Side-chain edits in a minibinder against an autophagy-related protein

The target is a eukaryotic autophagy-related protein: MKPASVGYPCVACFLKKRSAEAARIREKYPDRILVIVEKGEKSDIPTIDKKKYLVPADLTVGQFVYVIHKRIKLSAEKAIFIFVDNVLPPTGALMSAVYEEKKDDDGFLYVTYSGENTCGSP

The starting binder has 67 residues: DDDDDDEEADYRMQVAYFDLFKRPPTTAEEFSRNLQAFRAEFSNNPSAAEWAEDLLEDWQPYLLAQQ

Predicted starting complex, target first:
Amino acid sequence: MKPASVGYPCVACFLKKRSAEAARIREKYPDRILVIVEKGEKSDIPTIDKKKYLVPADLTVGQFVYVIHKRIKLSAEKAIFIFVDNVLPPTGALMSAVYEEKKDDDGFLYVTYSGENTCGSP
Amino acid sequence: DDDDDDEEADYRMQVAYFDLFKRPPTTAEEFSRNLQAFRAEFSNNPSAAEWAEDLLEDWQPYLLAQQ
């Protein structure tokens, strides 16, 4: 179950709009994948200003981390980590492979970033 | 409707960015042409200026080394 939508009349309307967007964009750019990036709950690093990404099928996880690092304007010496379903995917994996395995029913892959290499530190 | 057009314009900008990101130019002249074209095509997108600066930053050390 996805979080309740903010700024929409109902959850069903929000999910329908996002699913329609994904279908439209995938039809126009079939060699790309759709990714939504959100900050992890416990991370104190900056909030990203752009959450929706349309990336090439052959982009690696490591290349995507590099792009996200640039987007949050984090200093070069600070690391970030990307999680899908609370699991850290290998940096050499293709984003398209992660997408096909873990994409949501709405057509987007949901990714969390954090300054820590563990999801939820003790 | 207008929100969909803005979103689509942003996705189109990202397609162009990743094409450049994945296929860096082999000469400083080629890089300058590609960057100028990117800035010109997406001049109406405020985010595009930042994405163009990221490309320039990646290429800057190579451009300096060719002096």

All structures and binding effects described here come from computation rather than measurement.

1. The first mutant examines W51F in the binder's third helix, where Trp51 rests against target Lys50, Tyr53 and Arg71. Predicted binding is essentially unaffected, and the starting design remains the current lead. Phe51 keeps Lys50 and Arg71 but loses Tyr53, suggesting that this contact is dispensable.

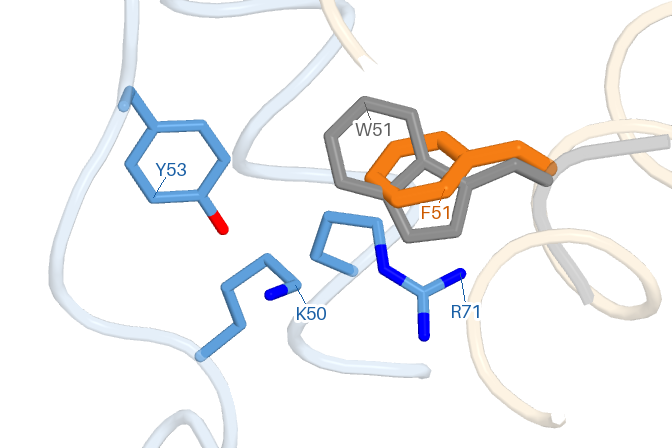
W51F beside target Lys50, Tyr53 and Arg71, with the old side chain gray, the new one orange and target residues blue. The close-ups each come from a single predicted structure, whose polar contacts are dashed; the text goes by what most predictions agree on, which may be fewer bonds.

2. D4E and Y11F alter the first helix, where Asp4 grazes target Arg24, and Tyr11 hydrogen-bonds to target Glu21 while contacting Ile25, Leu34 and Leu54. With both edits, predicted affinity stays about level. Glu4 finds no steady partner, and Phe11 keeps the nonpolar contacts and adds target Lys52. The ring probably matters more than its hydroxyl.

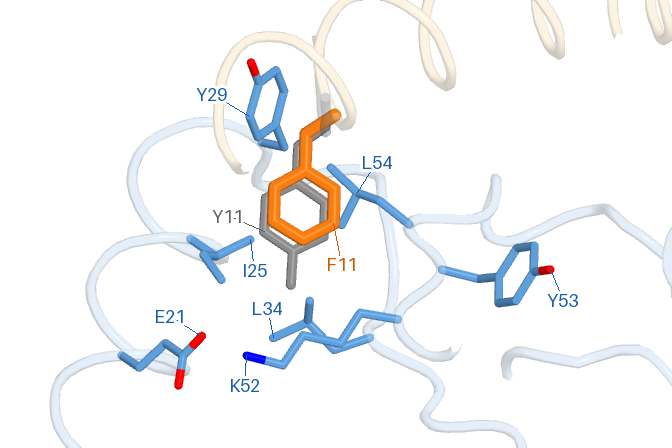
Y11F among target Glu21, Ile25, Leu34, Lys52 and Leu54.

3. F18E replaces a first-helix ring nestled among target Val55, Pro56, Leu59 and Val67. In brief, the prediction is far worse. No bound arrangement can be modelled reliably, plausibly because burying a carboxylate among nonpolar side chains strips it of water without compensation.

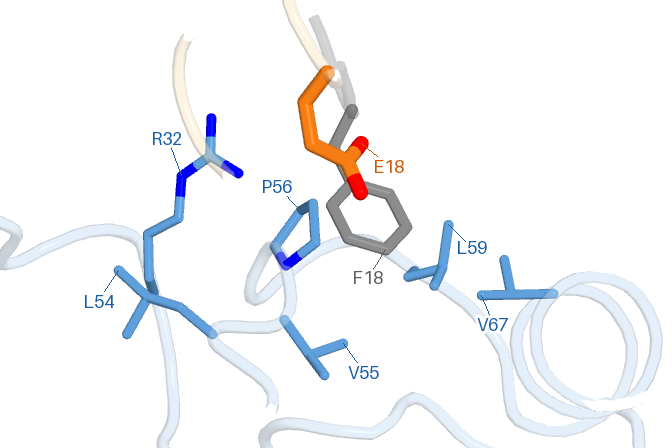
F18E with target Val55, Pro56, Leu59 and Val67.

4. K22R changes a first-helix lysine that hydrogen-bonds to the backbone of target Asp58. Computed target engagement is comparable to that of the current lead. Arg22 forms a salt bridge with that aspartate and touches target Pro56, but the nearby positive charge of target Arg32 may offset these gains.

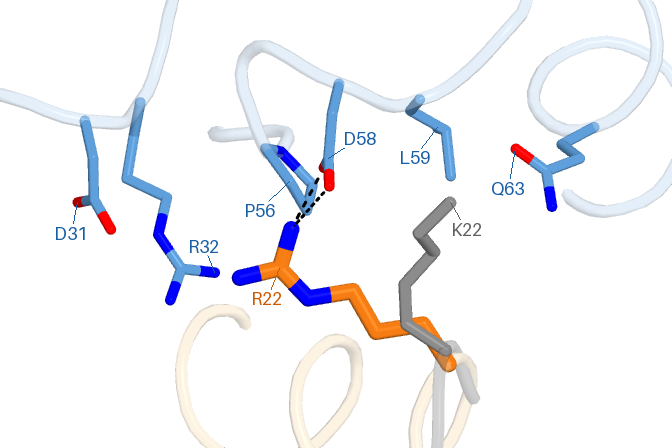
K22R near target Arg32, Pro56 and Asp58.

5. Here K22M and W51M are examined, replacing the lysine bonded to target Asp58 and the tryptophan against target Lys50, Tyr53 and Arg71. Modelled binding is little affected. Met22 lies against target Asp58 and Leu59, Met51 retains only Arg71, and binder Asp54 loses its salt bridge to that arginine. A gain at one position could be masking a loss at the other.

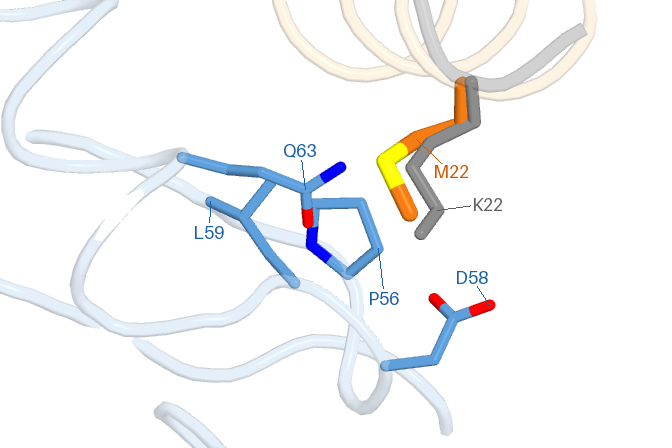
K22M beside target Pro56, Asp58 and Leu59.

6. D58L replaces the binder's own Asp58, a third-helix residue that touches and hydrogen-bonds to target Tyr66 and pairs with target Lys70. With this edit, predicted affinity rises, and the mutant becomes the current lead. Leu58 keeps only the packing against Tyr66. A nonpolar side chain may gain more from covering that ring than aspartate gains from polar bonds that compete with water.

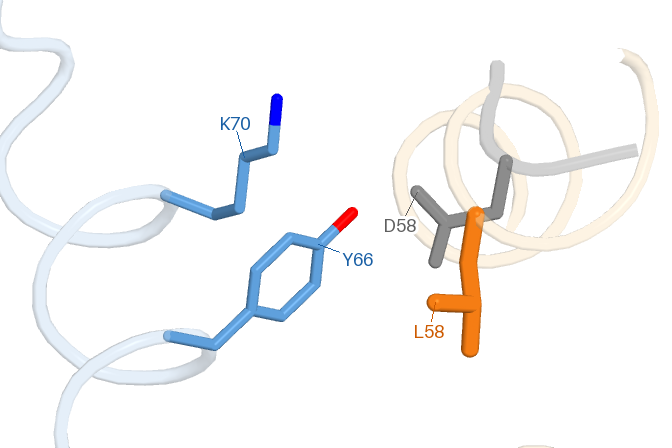
D58L beside target Tyr66 and Lys70.

7. F21I replaces a first-helix ring touching target Leu59, Gln63, Tyr66 and Val67, while L58D removes the leucine on Tyr66. In a word, the prediction is worse. Binder Asp58 recovers its polar bonds, but Ile21 only brushes Val67. Reversing the previous gain and shortening the reach of position 21 may both contribute.

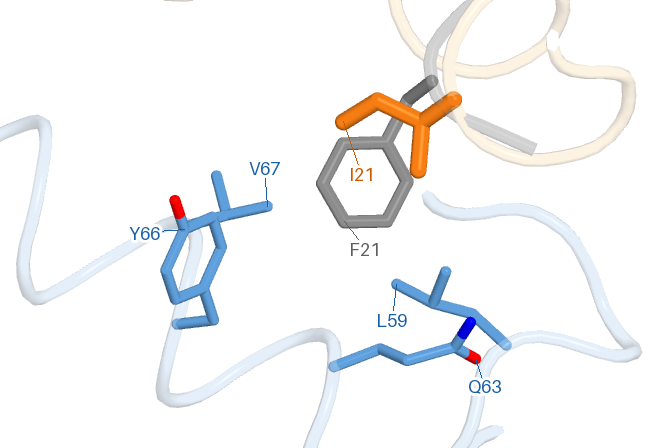
F21I with target Leu59, Gln63, Tyr66 and Val67.

8. W51F returns, now alongside Leu58, replacing the tryptophan on target Lys50, Tyr53 and Arg71. Predicted engagement resembles that of the current lead. Phe51 again loses Tyr53, while binder Tyr17 settles against target Val67. The smaller ring appears sufficient in both backgrounds.

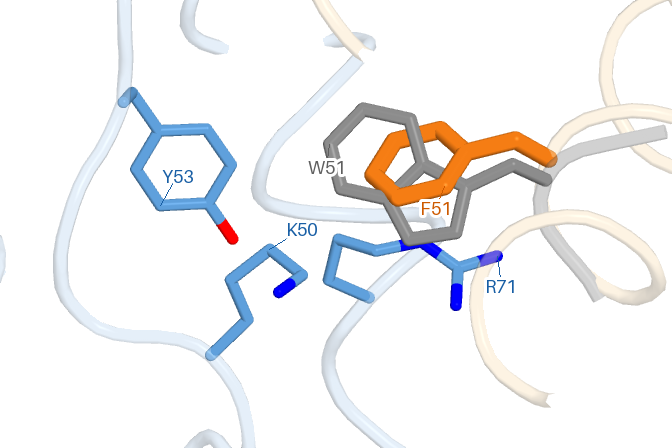
W51F with target Lys50, Tyr53 and Arg71.

9. Here Y17K is examined, at a first-helix tyrosine that scarcely reaches target Val67. Predicted binding is greatly diminished, and the binder cannot be placed on the target with confidence. So slight a contact does not explain the loss. The tyrosine may support the binder's fold, or lysine may be repelled by target Arg71.

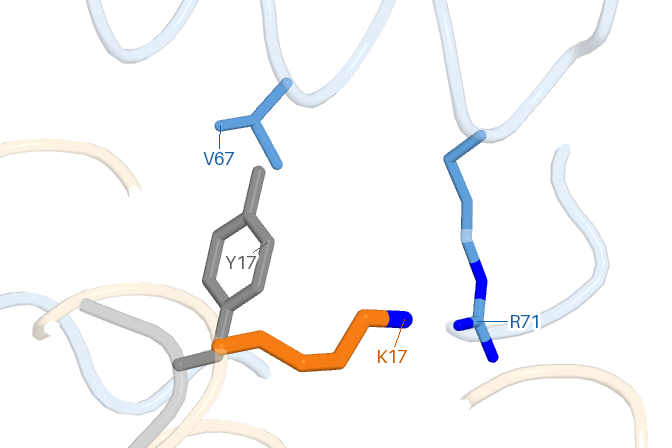
Y17K near target Val67 and Arg71.

10. F21M replaces the ring spanning target Leu59, Gln63, Tyr66 and Val67, and D54Q neutralizes a third-helix aspartate that touches target Lys70 and pairs with Arg71. With these edits, computed affinity falls. Met21 retains only Tyr66 and Gln54 only Lys70, so lost packing, the lost salt bridge or both could be responsible.

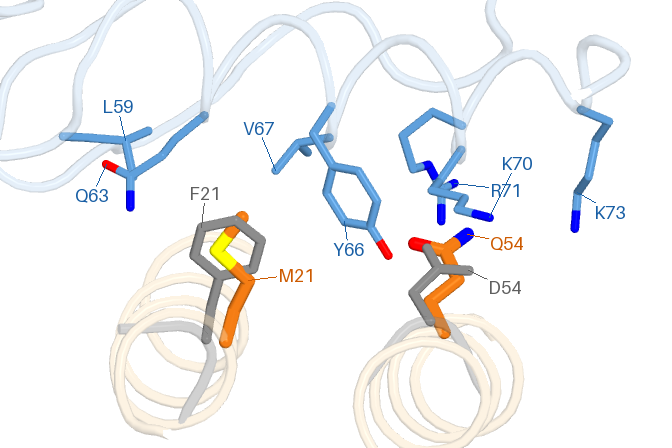
F21M and D54Q with target Leu59, Gln63, Tyr66, Val67, Lys70 and Arg71.

11. E8D and V15Y alter the first helix, where Glu8 pairs with target Arg24 and Val15 contacts target Tyr29 and Arg32. The predicted effect is best summed up as neutral. Asp8 keeps the salt bridge, while Tyr15 adds contacts with target Asp31 and Leu54 and hydrogen bonds to Asp31 and, through backbone, Arg32. The cost of desolvating polar groups may cancel these additions.

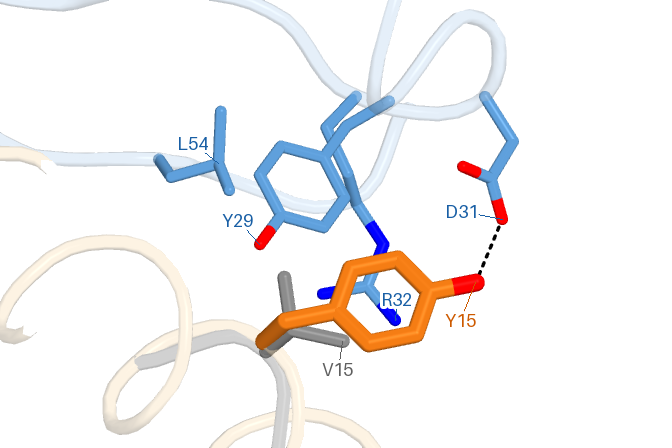
V15Y among target Tyr29, Asp31, Arg32 and Leu54.

12. K22F and W51F replace the lysine, now salt-bridged to target Asp58, and the tryptophan on target Lys50, Tyr53 and Arg71. Modelled engagement is reduced relative to the current lead. Phe22 contacts target Pro56, Asp58, Leu59 and Gln63, and Phe51 loses Tyr53. Since W51F alone is neutral in this background, K22F is the likely cause, perhaps because a rigid ring fits this partly polar site poorly.

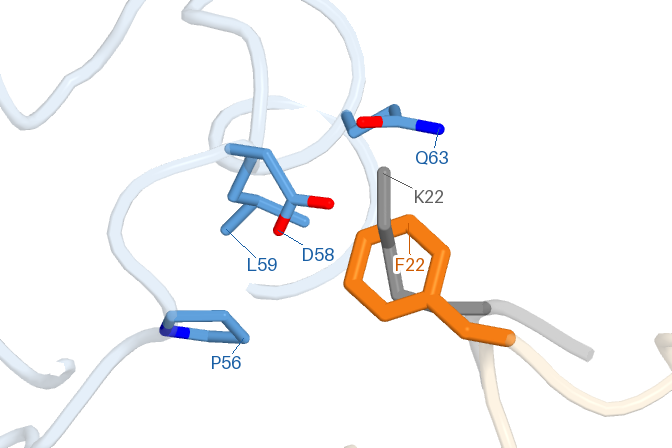
K22F with target Pro56, Asp58, Leu59 and Gln63.

13. Here E50D and E57I are examined in the third helix, where Glu50 forms salt bridges with target Arg71 and Lys73, and Glu57 with target Lys70. Binding is expected to be largely unaffected. Both new side chains make only glancing contact, suggesting that these salt bridges contribute little overall.

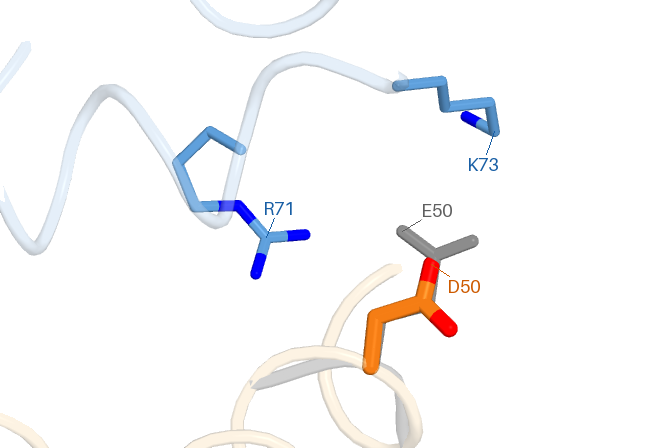
E50D near target Arg71 and Lys73.

14. R12Q changes a first-helix arginine that skims target Tyr29, and F21I removes the ring on target Leu59, Gln63, Tyr66 and Val67. With this pair, predicted affinity falls sharply. Gln12 brushes target Lys28 and Tyr29, and Ile21 holds only Tyr66. Lost aromatic packing is the likelier cause, although no mutant changes Phe21 alone.

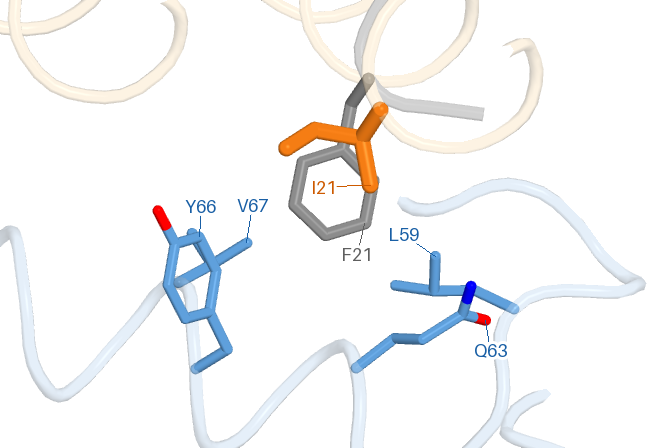
F21I beside target Leu59, Gln63, Tyr66 and Val67.

15. D3E lengthens a first-helix aspartate that grazes target Lys17, and K22M replaces the lysine paired with target Asp58. In a word, the prediction is better, and both edits join the current lead. Glu3 still only grazes Lys17, whereas Met22 rests on target Asp58 and Leu59. Flexible methionine may fit where phenylalanine does not, but its contribution cannot be separated from that of Glu3.

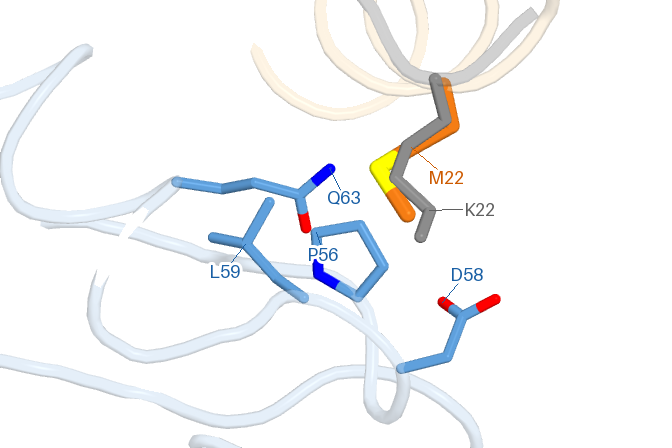
K22M with target Pro56, Asp58, Leu59 and Gln63.

16. L58Q makes the binder residue covering target Tyr66 polar. Computed engagement is reduced relative to the current lead. Gln58 hardly reaches the ring, supporting the inference that this position benefits from nonpolar packing and not merely from losing a charge.

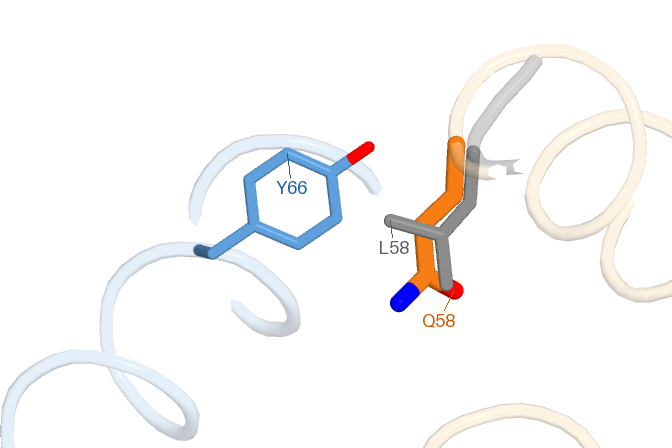
L58Q beside target Tyr66.

17. Here D10S and E50N are examined, removing the binder's salt bridges from Asp10 in the first helix to target Lys50 and from Glu50 to target Lys73. Predicted binding is about the same. Ser10 hydrogen-bonds to Lys50, while Asn50 barely reaches the target. Binder Glu7 gains a salt bridge to Lys50, which may compensate.

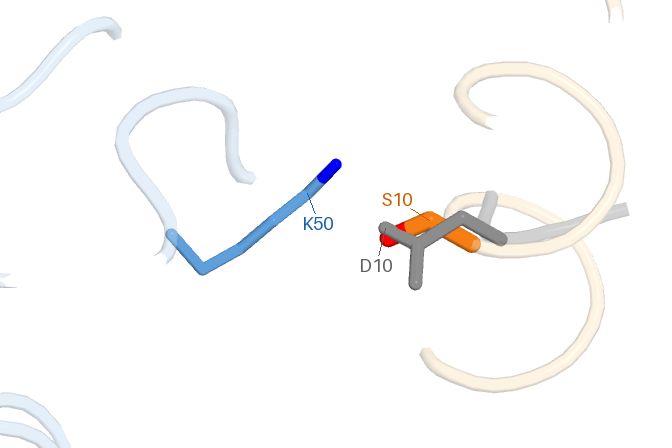
D10S beside target Lys50.

18. D1G changes the binder's terminal loop residue, which has no steady target contact, and E7Q neutralizes a first-helix glutamate that pairs with target Lys52 but lies near target Glu21. With these edits, predicted affinity rises, and both are kept. Gly1 remains unengaged, Gln7 rests on Lys52, and binder Glu8 gains contact with target Ile25. Relief of repulsion from Glu21 is a plausible reason, though neither edit is tested alone.

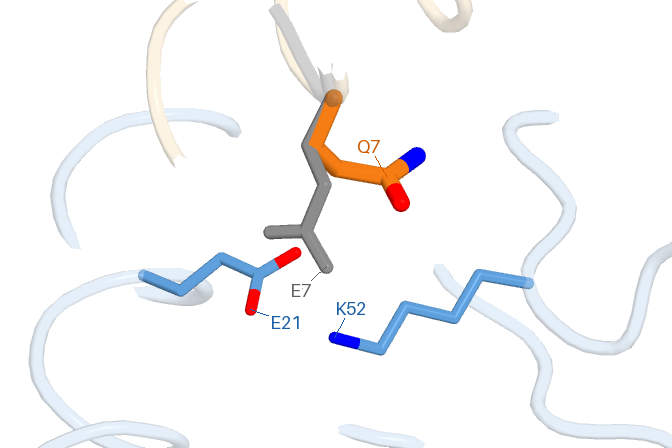
E7Q with target Glu21 and Lys52.

The best design carries D1G, D3E, E7Q, K22M and D58L, and is predicted to bind far better than the starting one: GDEDDDQEADYRMQVAYFDLFMRPPTTAEEFSRNLQAFRAEFSNNPSAAEWAEDLLELWQPYLLAQQ

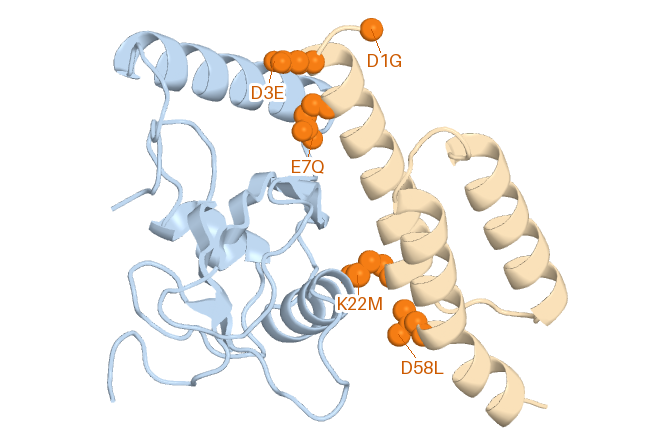
The final complex, with the target pale blue, the binder pale orange and side chains differing from the start as orange spheres.

The predictions favor a binder whose first helix lays aromatic rings on the target's nonpolar surfaces: tyrosine or phenylalanine at 11 against target Ile25, Leu34 and Leu54, Phe18 against target Val55, Pro56, Leu59 and Val67, and Phe21 reaching from target Leu59 to Tyr66. They also favor keeping binder Tyr17 over lysine, despite its slight contact. Binder Gln14 hydrogen-bonds to the target backbone and Asp19 pairs with target Arg32, but neither is tested.

Around this core, the predictions prefer leucine at binder position 58 and, with their accompanying edits, methionine at 22 and neutral glutamine at 7. Glu3 pairs with target Lys17 in the final model. Binder position 51 accepts a smaller ring, and the salt bridges from positions 10, 50 and 57 appear replaceable. The changes to avoid are a negative charge at 18, a polar residue at 58, phenylalanine at 22 and, probably, loss of the ring at 21.